# Editing a nanobody against a Bacteroidota ester cyclase

The target, an ester cyclase from a Bacteroidota bacterium: MNKNEELVRNVFKVWETGNTEEIEQYTDSNFMEHTPDPAFKSDKKGIEYVKDLISTYREAFSNLKVDIKQVITNENKAVVYSTFKGKHTGMLNDIPPTNKEVSFDNIDIMEINNGKISGHWGIADNLNLMMQIGVLTEAELHPH

The starting nanobody, numbered sequentially along its chain: EVQLVESGGGLVQAGGSLRLSCVASGISAISDSLAWYRQPPGNERDWVATIKGSKTWYADSVKGRFTVSRDNAKNTLYLQMNSLEPEDTATYYCWDIDKDIWGQGTLVTVSS

Structure prediction before any mutation:
Amino acid sequence: MNKNEELVRNVFKVWETGNTEEIEQYTDSNFMEHTPDPAFKSDKKGIEYVKDLISTYREAFSNLKVDIKQVITNENKAVVYSTFKGKHTGMLNDIPPTNKEVSFDNIDIMEINNGKISGHWGIADNLNLMMQIGVLTEAELHPH
Amino acid sequence: EVQLVESGGGLVQAGGSLRLSCVASGISAISDSLAWYRQPPGNERDWVATIKGSKTWYADSVKGRFTVSRDNAKNTLYLQMNSLEPEDTATYYCWDIDKDIWGQGTLVTVSS
Repeated sequence: MNKNEELVRNVFKVWETGNTEEIEQYTDSNFMEHTPDPAFKSDKKGIEYVKDLISTYREAFSNLKVDIKQVITNENKAVVYSTFKGKHTGMLNDIPPTNKEVSFDNIDIMEINNGKISGHWGIADNLNLMMQIGVLTEAELHPH
Repeated sequence: EVQLVESGGGLVQAGGSLRLSCVASGISAISDSLAWYRQPPGNERDWVATIKGSKTWYADSVKGRFTVSRDNAKNTLYLQMNSLEPEDTATYYCWDIDKDIWGQGTLVTVSS
């Protein structure tokens, strides 16, 4: 396992454990989020944005697990394909808890400089998540 | 067997206050994740407030007027409702989210 793959796997362990102070050892002090979640409002930047995001997801989902399916690396980037799994027992932004089991895919692109993550782009399958927790139905997706 | 029993509902004039209680019976403690919902007459059940650990969340329509709290020693969830409006008229239900158990409801009527 190369150093960049080990780094990103360690980051996702923080999502599973909730020990958000550990993110500081994996993340550059000048970290930049390039694709902020439009539904997740935070006035924090850099590492503190990452900690806030992790805490928000762990409050929304109990028993959060990250099933890493692929990791593709080069000398300064890692791409991670993963599935997040848990139970919707807390607030997810403005969405009240539904007690539904969730399983939704994510793609994350991480820029790596000097053995630390310096940038992130990400896409999550929010449509599938919203259908699983009952916010959207198939009928609402096909209005005719 | 665990049951949730709401109390504290009744008739109140607009601008008034009520405090609802939801008491868990049996040997089990109330869970970490709890909520209040309400069902206005002839309508669907709407979310009111959630408490998980030390954090609370509120629907926009009640924010600043309602306060959810709990007393774990008494197995009780509370909803303090201030500045009540006729639109708050509903049957109020508590929900133990982790156990997926609902109470039977308590009626709140707010007159103008």

All structures and binding outcomes here are computed predictions, not measurements.

## Mutant 1: T50V

The binder's T50, in CDR2, rests against P97 in a target loop. With valine in its place, predicted affinity rises sharply, and this becomes the working design.

V50 keeps the P97 contact and also reaches the target's M91. Valine is about the size of threonine, with a methyl in place of the hydroxyl, so it probably suits these nonpolar neighbors better.

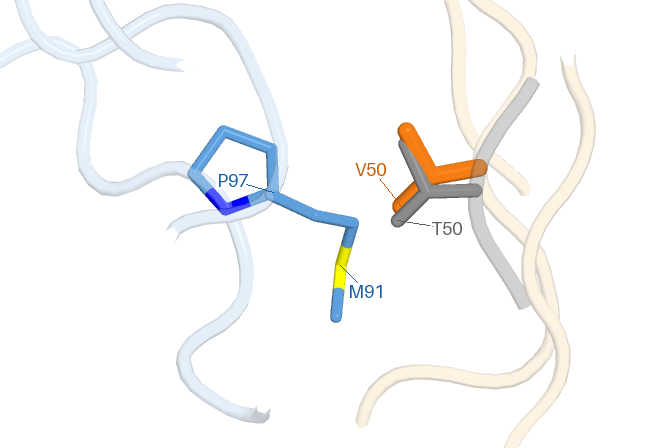
T50V beside target M91 and P97, with the old side chain in gray, the new one in orange and target residues in blue. Dashes in these pictures mark polar contacts in a single prediction; the description keeps to bonds found in a majority of the models.

## Mutant 2: K52Y and K55E

Both CDR2 lysines lie against E59 on a target helix. K52 hydrogen-bonds to its backbone and to the target's T89, while K55 forms a salt bridge with it. Predicted affinity falls steeply, so both lysines stay.

The mutant has no reliable pose. Losing two positive charges and putting a negative one beside E59 is plausibly unfavorable, though the edits cannot be judged separately here.

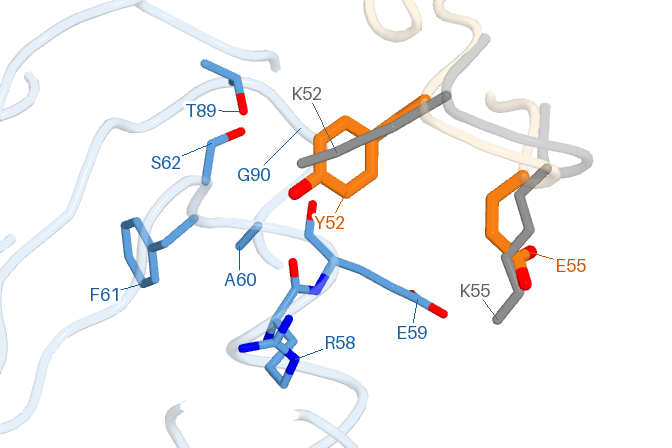
K52Y and K55E overlaid on the working design's pose, near target E59, S62 and T89.

## Mutant 3: I97P

I97, in the binder's CDR3, touches target T89, P97 and N99, and its backbone hydrogen-bonds to N99. Predicted affinity holds about level, and isoleucine is retained.

The proline keeps these interactions except the packing against N99. Elsewhere, the binder's K52 trades its bond to T89 for one to the target's R58 backbone, W57 meets target E59, and the D98 backbone bonds to target K87. Gains and losses may simply cancel.

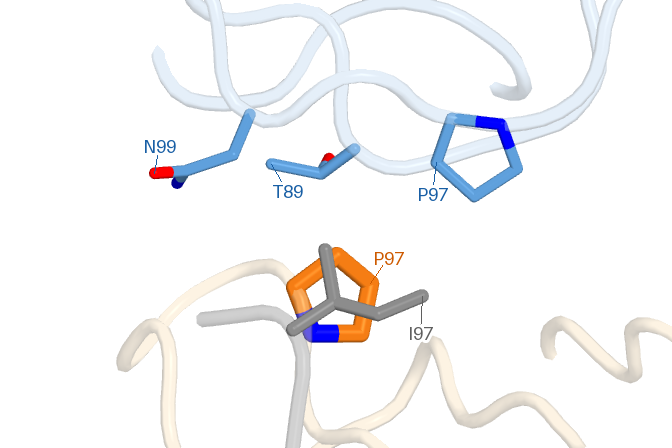
I97P with target T89, P97 and N99.

## Mutant 4: D98N and D100K

In CDR3, D98 only grazes target S62, K87 and T89, while D100 sits against target N99. The pair of edits brings a large fall in predicted affinity and is dropped.

No dependable complex emerges. CDR3 loses two negative charges and gains a positive one near the target's K87, so electrostatics could be responsible.

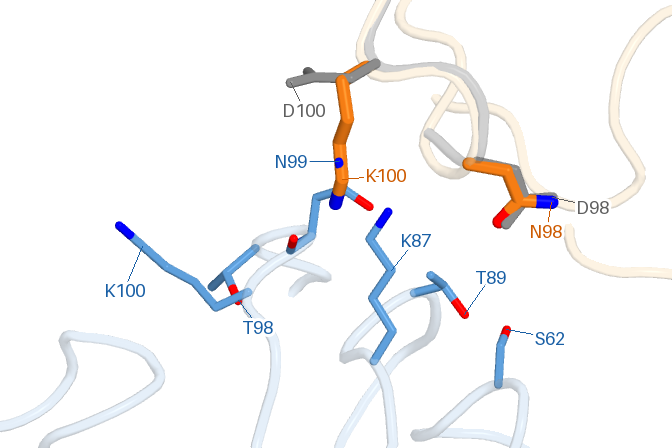
D98N and D100K placed on the working design's pose, near target K87, N99 and K100.

## Mutant 5: I30S

I30, in CDR1, has no lasting contact with the target. Predicted affinity rises with serine, and the edit joins T50V in the working design.

S30 makes no consistent contact either, so the interface does not explain the gain. An effect on the shape of CDR1 is possible, but that is a guess.

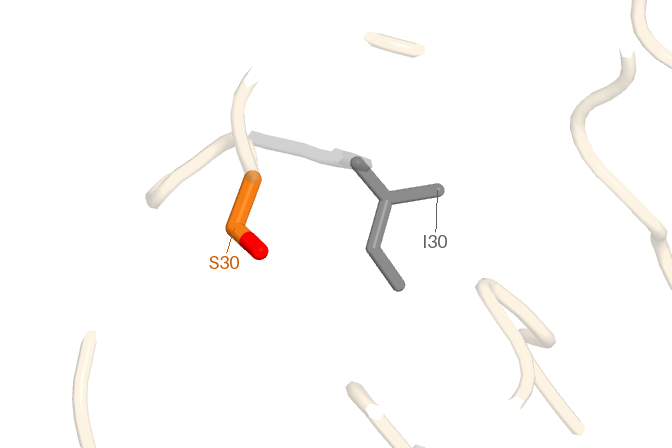
I30S, with no target residue close enough to draw.

## Mutant 6: S33D and D100E

S33, in CDR1, nestles against the target's T89 and hydrogen-bonds to its backbone, and the binder's D100 touches target N99. Predicted affinity falls a long way, and neither edit is kept.

The mutant cannot be placed with confidence. Aspartate may be a poor substitute for the serine hydroxyl, or glutamate may be too long at 100, even with the charge preserved.

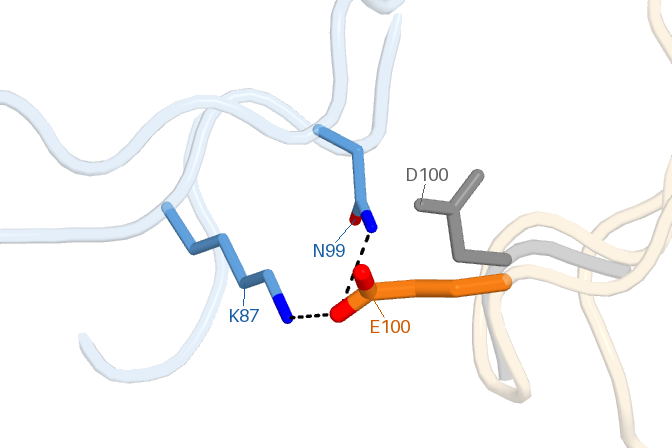
D100E near target K87 and N99.

## Mutant 7: K55R and I97V

The binder's K55 makes the salt bridge to target E59, and I97 touches target T89, P97 and N99. Together, the edits make predicted affinity rise, and both enter the working design.

R55 preserves the salt bridge. V97 still meets T89 and P97 but no longer N99, and the binder's K52 loses its packing on E59 and a hydrogen bond to target S62. Arginine may pair better with the glutamate, or valine may fit more comfortably, but neither edit can take the credit alone.

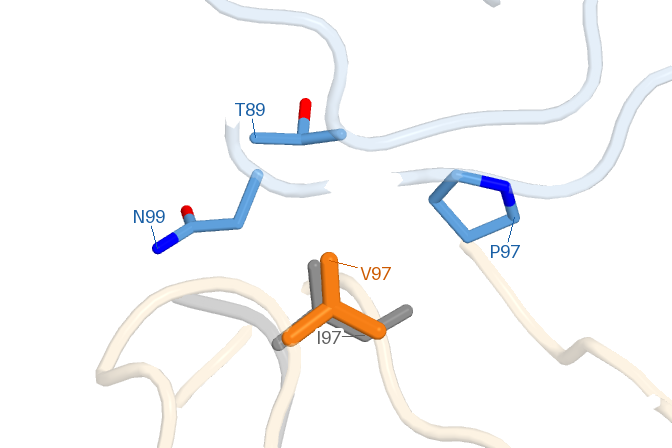
I97V among target T89, P97 and N99.

## Mutant 8: K52R

The binder's K52 hydrogen-bonds to the target's E59 backbone and to T89, which it also leans on. Arginine makes predicted affinity fall, so lysine remains.

R52 keeps the E59 backbone bond but loses both interactions with T89. Positive charge alone seems insufficient: lysine's compact tip may be what lets it join the target's helix and loop.

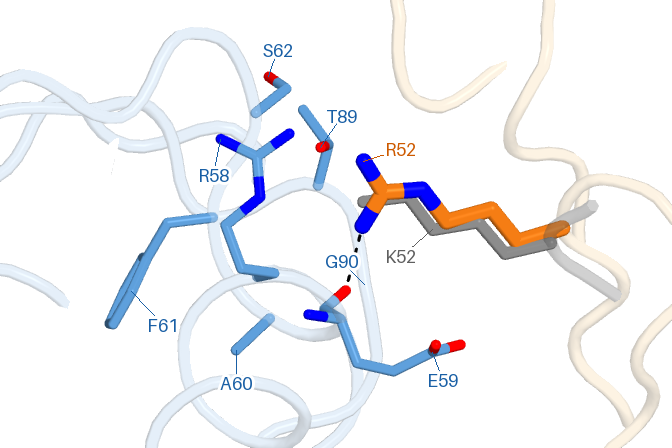
K52R near target E59, S62 and T89.

## Mutant 9: R55Y and V97Y

R55 is the binder's salt-bridge partner for target E59, and V97 tucks against target T89 and P97. With two tyrosines, predicted affinity falls heavily, leaving the working design unchanged.

There is no trustworthy pose to inspect. Tyrosine cannot form the salt bridge at 55, and its ring may crowd a site at 97 that accepts isoleucine, proline and valine. Either could account for the loss.

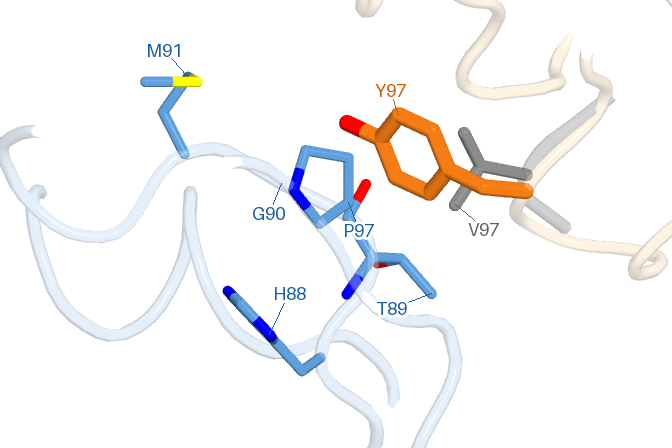
V97Y superimposed on the working design's pose, near target T89, M91 and P97.

## Mutant 10: D98G and D100Y

The binder's D98 brushes target K87, T89 and N99, and D100 rests on N99. Predicted affinity falls far below that of the working design, which keeps its aspartates.

The binding pose is uncertain. Unlike mutant 4, this adds no positive charge, so removing the acids may be enough to do harm. Glycine's flexibility and tyrosine's bulk are other candidates.

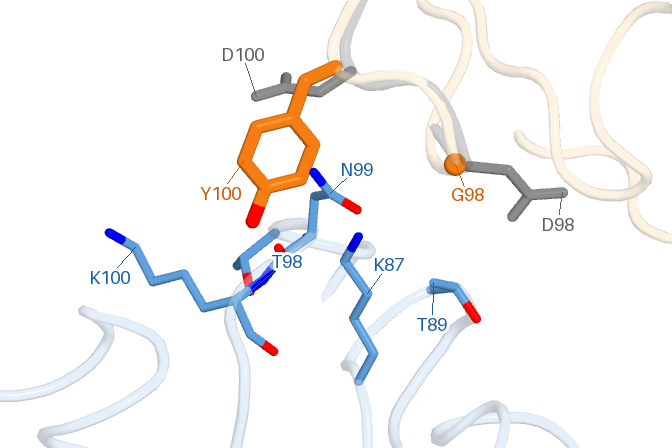
D98G and D100Y overlaid on the working design's pose, near target K87, T89 and N99.

## Mutant 11: D98K

Here only the binder's D98 changes, a residue in light contact with target K87, T89 and N99. The fall in predicted affinity is large, and the edit is set aside.

K98 skims the same residues plus target N63, so the contacts say little. Reversing the charge near the target's K87 may turn attraction into repulsion, which needs no close packing.

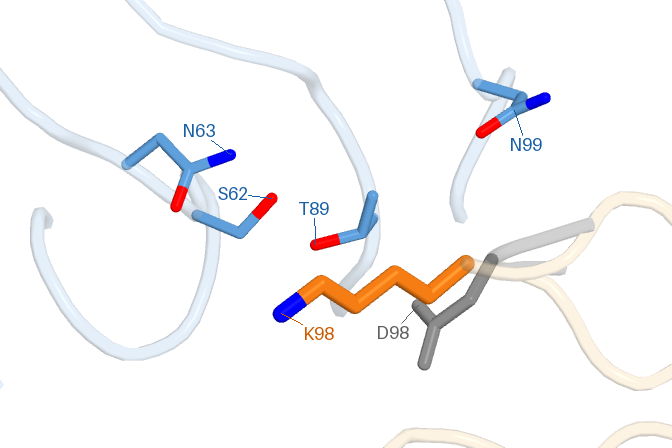
D98K with target S62, N63, T89 and N99.

## Mutant 12: D100H

The binder's D100, whose partner is N99 on a target strand, becomes histidine. Predicted affinity falls sharply, and aspartate stays.

No convincing pose is found, and this time a single edit is responsible. Histidine is both larger and without the negative charge, and either difference could matter.

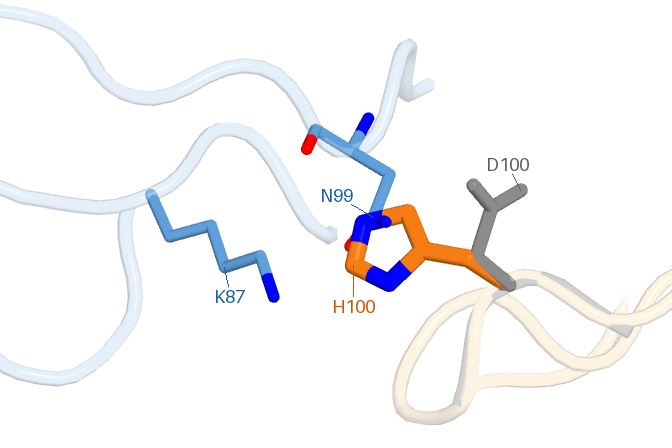
D100H placed on the working design's pose, beside target K87 and N99.

## Mutant 13: D98Y

Tyrosine replaces the binder's D98 at its glancing contact with target K87, T89 and N99. Predicted affinity again falls steeply, so the edit is not carried forward.

Yet Y98 touches the target more closely. It lies against S62, K87 and T89, hydrogen-bonds to N63, and bonds to K87 through its backbone. These contacts do not explain the loss. Every replacement so far removes the negative charge at 98, which may be worth more than added packing.

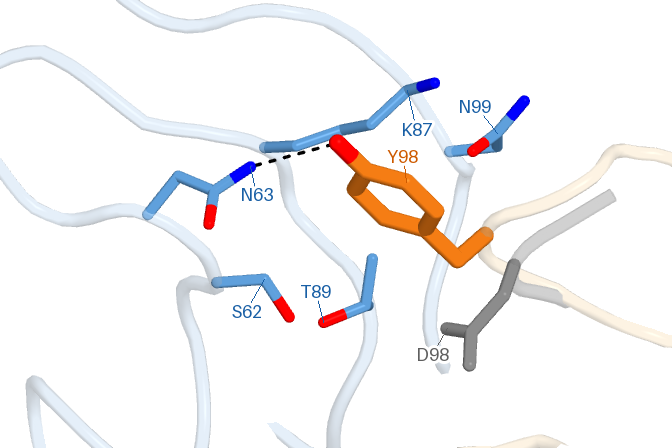
D98Y with target S62, N63, K87, T89 and N99.

## Mutant 14: K52Y

This edit from mutant 2 now appears alone, replacing the binder lysine that links the target's E59 backbone to T89. Predicted affinity falls by a wide margin, and K52 is kept.

Y52 merely rests against E59, with both hydrogen bonds gone. A new bond from the binder's D100 to target N99 does not make up for them. The order of lysine, then arginine, then tyrosine matches keeping two, one and neither of those bonds, suggesting that both matter.

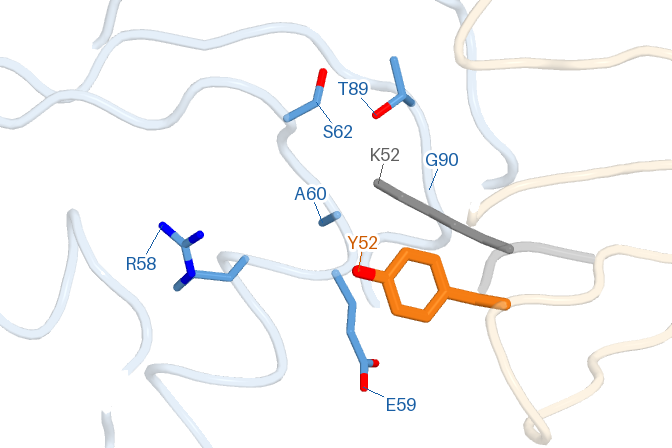
K52Y near target R58, E59 and T89.

## Mutant 15: D100S

Serine, small and neutral, takes over from the binder's D100 next to target N99. A large fall in predicted affinity follows, and the working design stands.

S100 still touches N99, so neither lost contact nor excess bulk explains this. The carboxylate probably matters, and its reach may too, although the glutamate in mutant 6 came with a second edit.

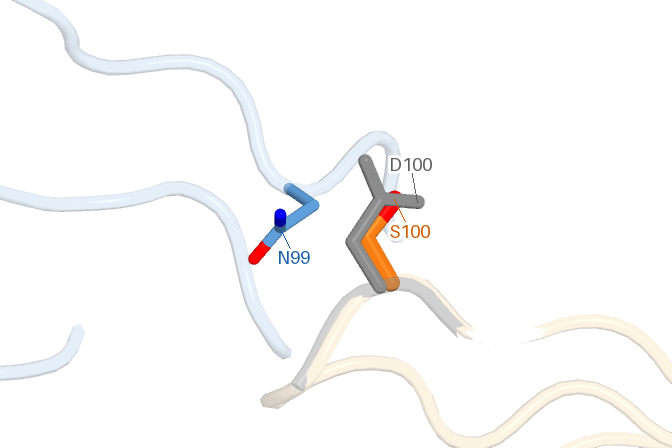
D100S beside target N99.

## Mutant 16: V50T and R55K

These edits restore two starting residues, where the binder's V50 meets target M91 and P97 and R55 pairs with target E59. Predicted affinity falls markedly, so V50 and R55 remain.

T50 touches both of valine's partners, and K55 keeps the salt bridge. With the contacts unchanged, their chemistry is the likelier cause. Mutant 1 points to the hydroxyl at 50, but the lysine may contribute.

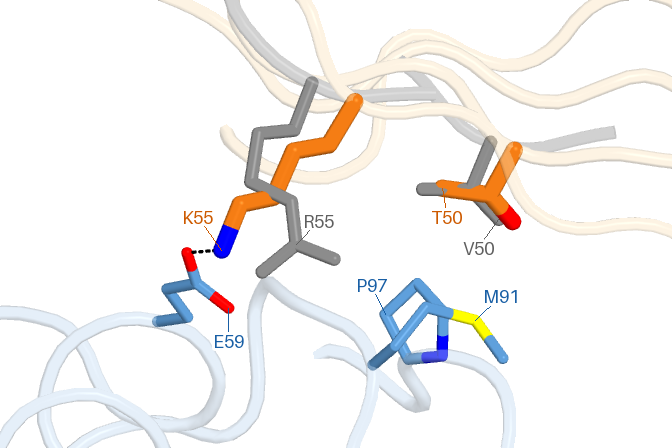
V50T and R55K with target E59, M91 and P97.

## Mutant 17: V50D

Aspartate replaces the binder's V50 against target M91 and P97. Predicted affinity falls drastically, and valine is retained.

D50 touches P97 but loses M91. Shielding a charge from water against nonpolar side chains is costly, which fits threonine also trailing valine here.

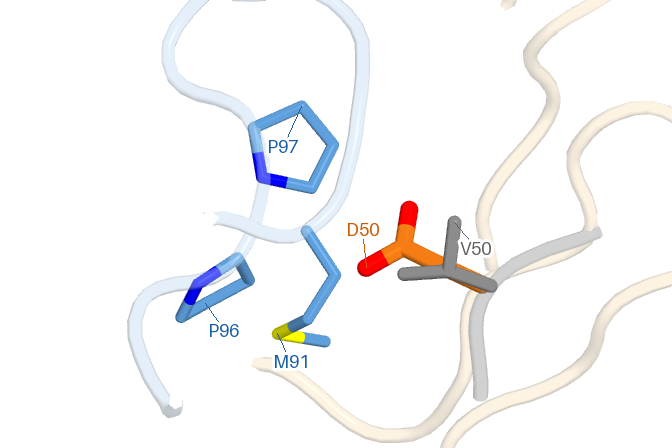
V50D near target M91, P96 and P97.

## Mutant 18: S33T and W57Y

The binder's S33 touches target T89 and bonds to its backbone, while W57, in CDR2, lies on target M91. Predicted affinity falls, and neither edit is adopted.

T33 keeps serine's interactions. Y57 still meets M91 and adds packing and a hydrogen bond with target E59, so the contacts leave the decline unexplained. The smaller ring may cover M91 less well, or threonine's methyl may crowd position 33.

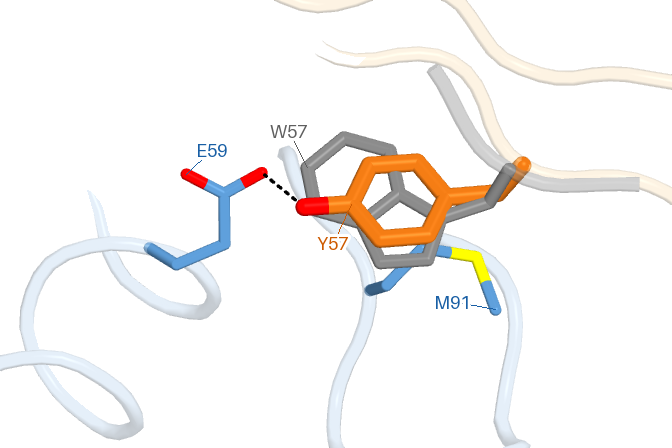
W57Y with target E59 and M91.

## The resulting design

The best design overall is mutant 7, carrying I30S, T50V, K55R and I97V. Its predicted affinity is far above the starting nanobody's, and its interface is modelled with confidence.

Its sequence: EVQLVESGGGLVQAGGSLRLSCVASGISASSDSLAWYRQPPGNERDWVAVIKGSRTWYADSVKGRFTVSRDNAKNTLYLQMNSLEPEDTATYYCWDVDKDIWGQGTLVTVSS

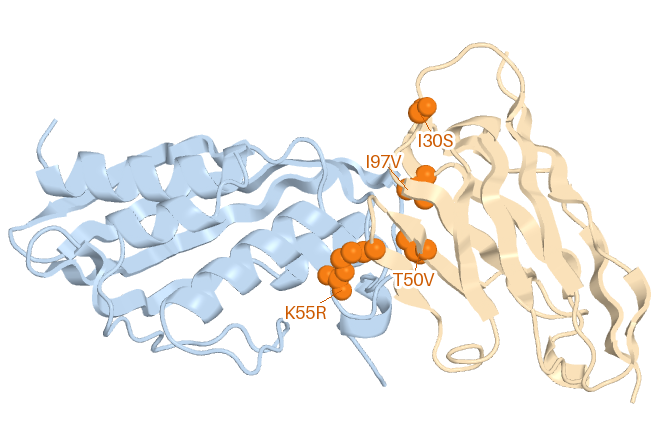
The whole complex, with the target in pale blue, the binder in pale orange and side chains that differ from the start as orange spheres.

## What this target wants from a binder

The predictions favor nonpolar cover for the target's M91, P96 and P97. Valine at binder position 50 is the clearest case, with a hydroxyl or a charge there faring much worse. The binder's W47, W57 and W95 surround this patch, and Y37 bonds to the target's P97 backbone, though none of these was tested alone. Binder position 97 accepts a modest nonpolar residue, with valine in the best design.

Around target E59 and T89, the predictions favor lysine at binder position 52 for its two hydrogen bonds, and a positive residue at 55, here arginine, for the salt bridge. The binder's S33 adds a bond to the T89 backbone. Away from the interface, serine is preferred to isoleucine at 30.

Near target K87 and N99, they favor keeping aspartate at binder positions 98 and 100, however modest those contacts look. Avoid removing these acids, putting polar groups at 50, or exchanging the lysine at 52 for something bulkier, and do not assume that extra contacts mean higher predicted affinity.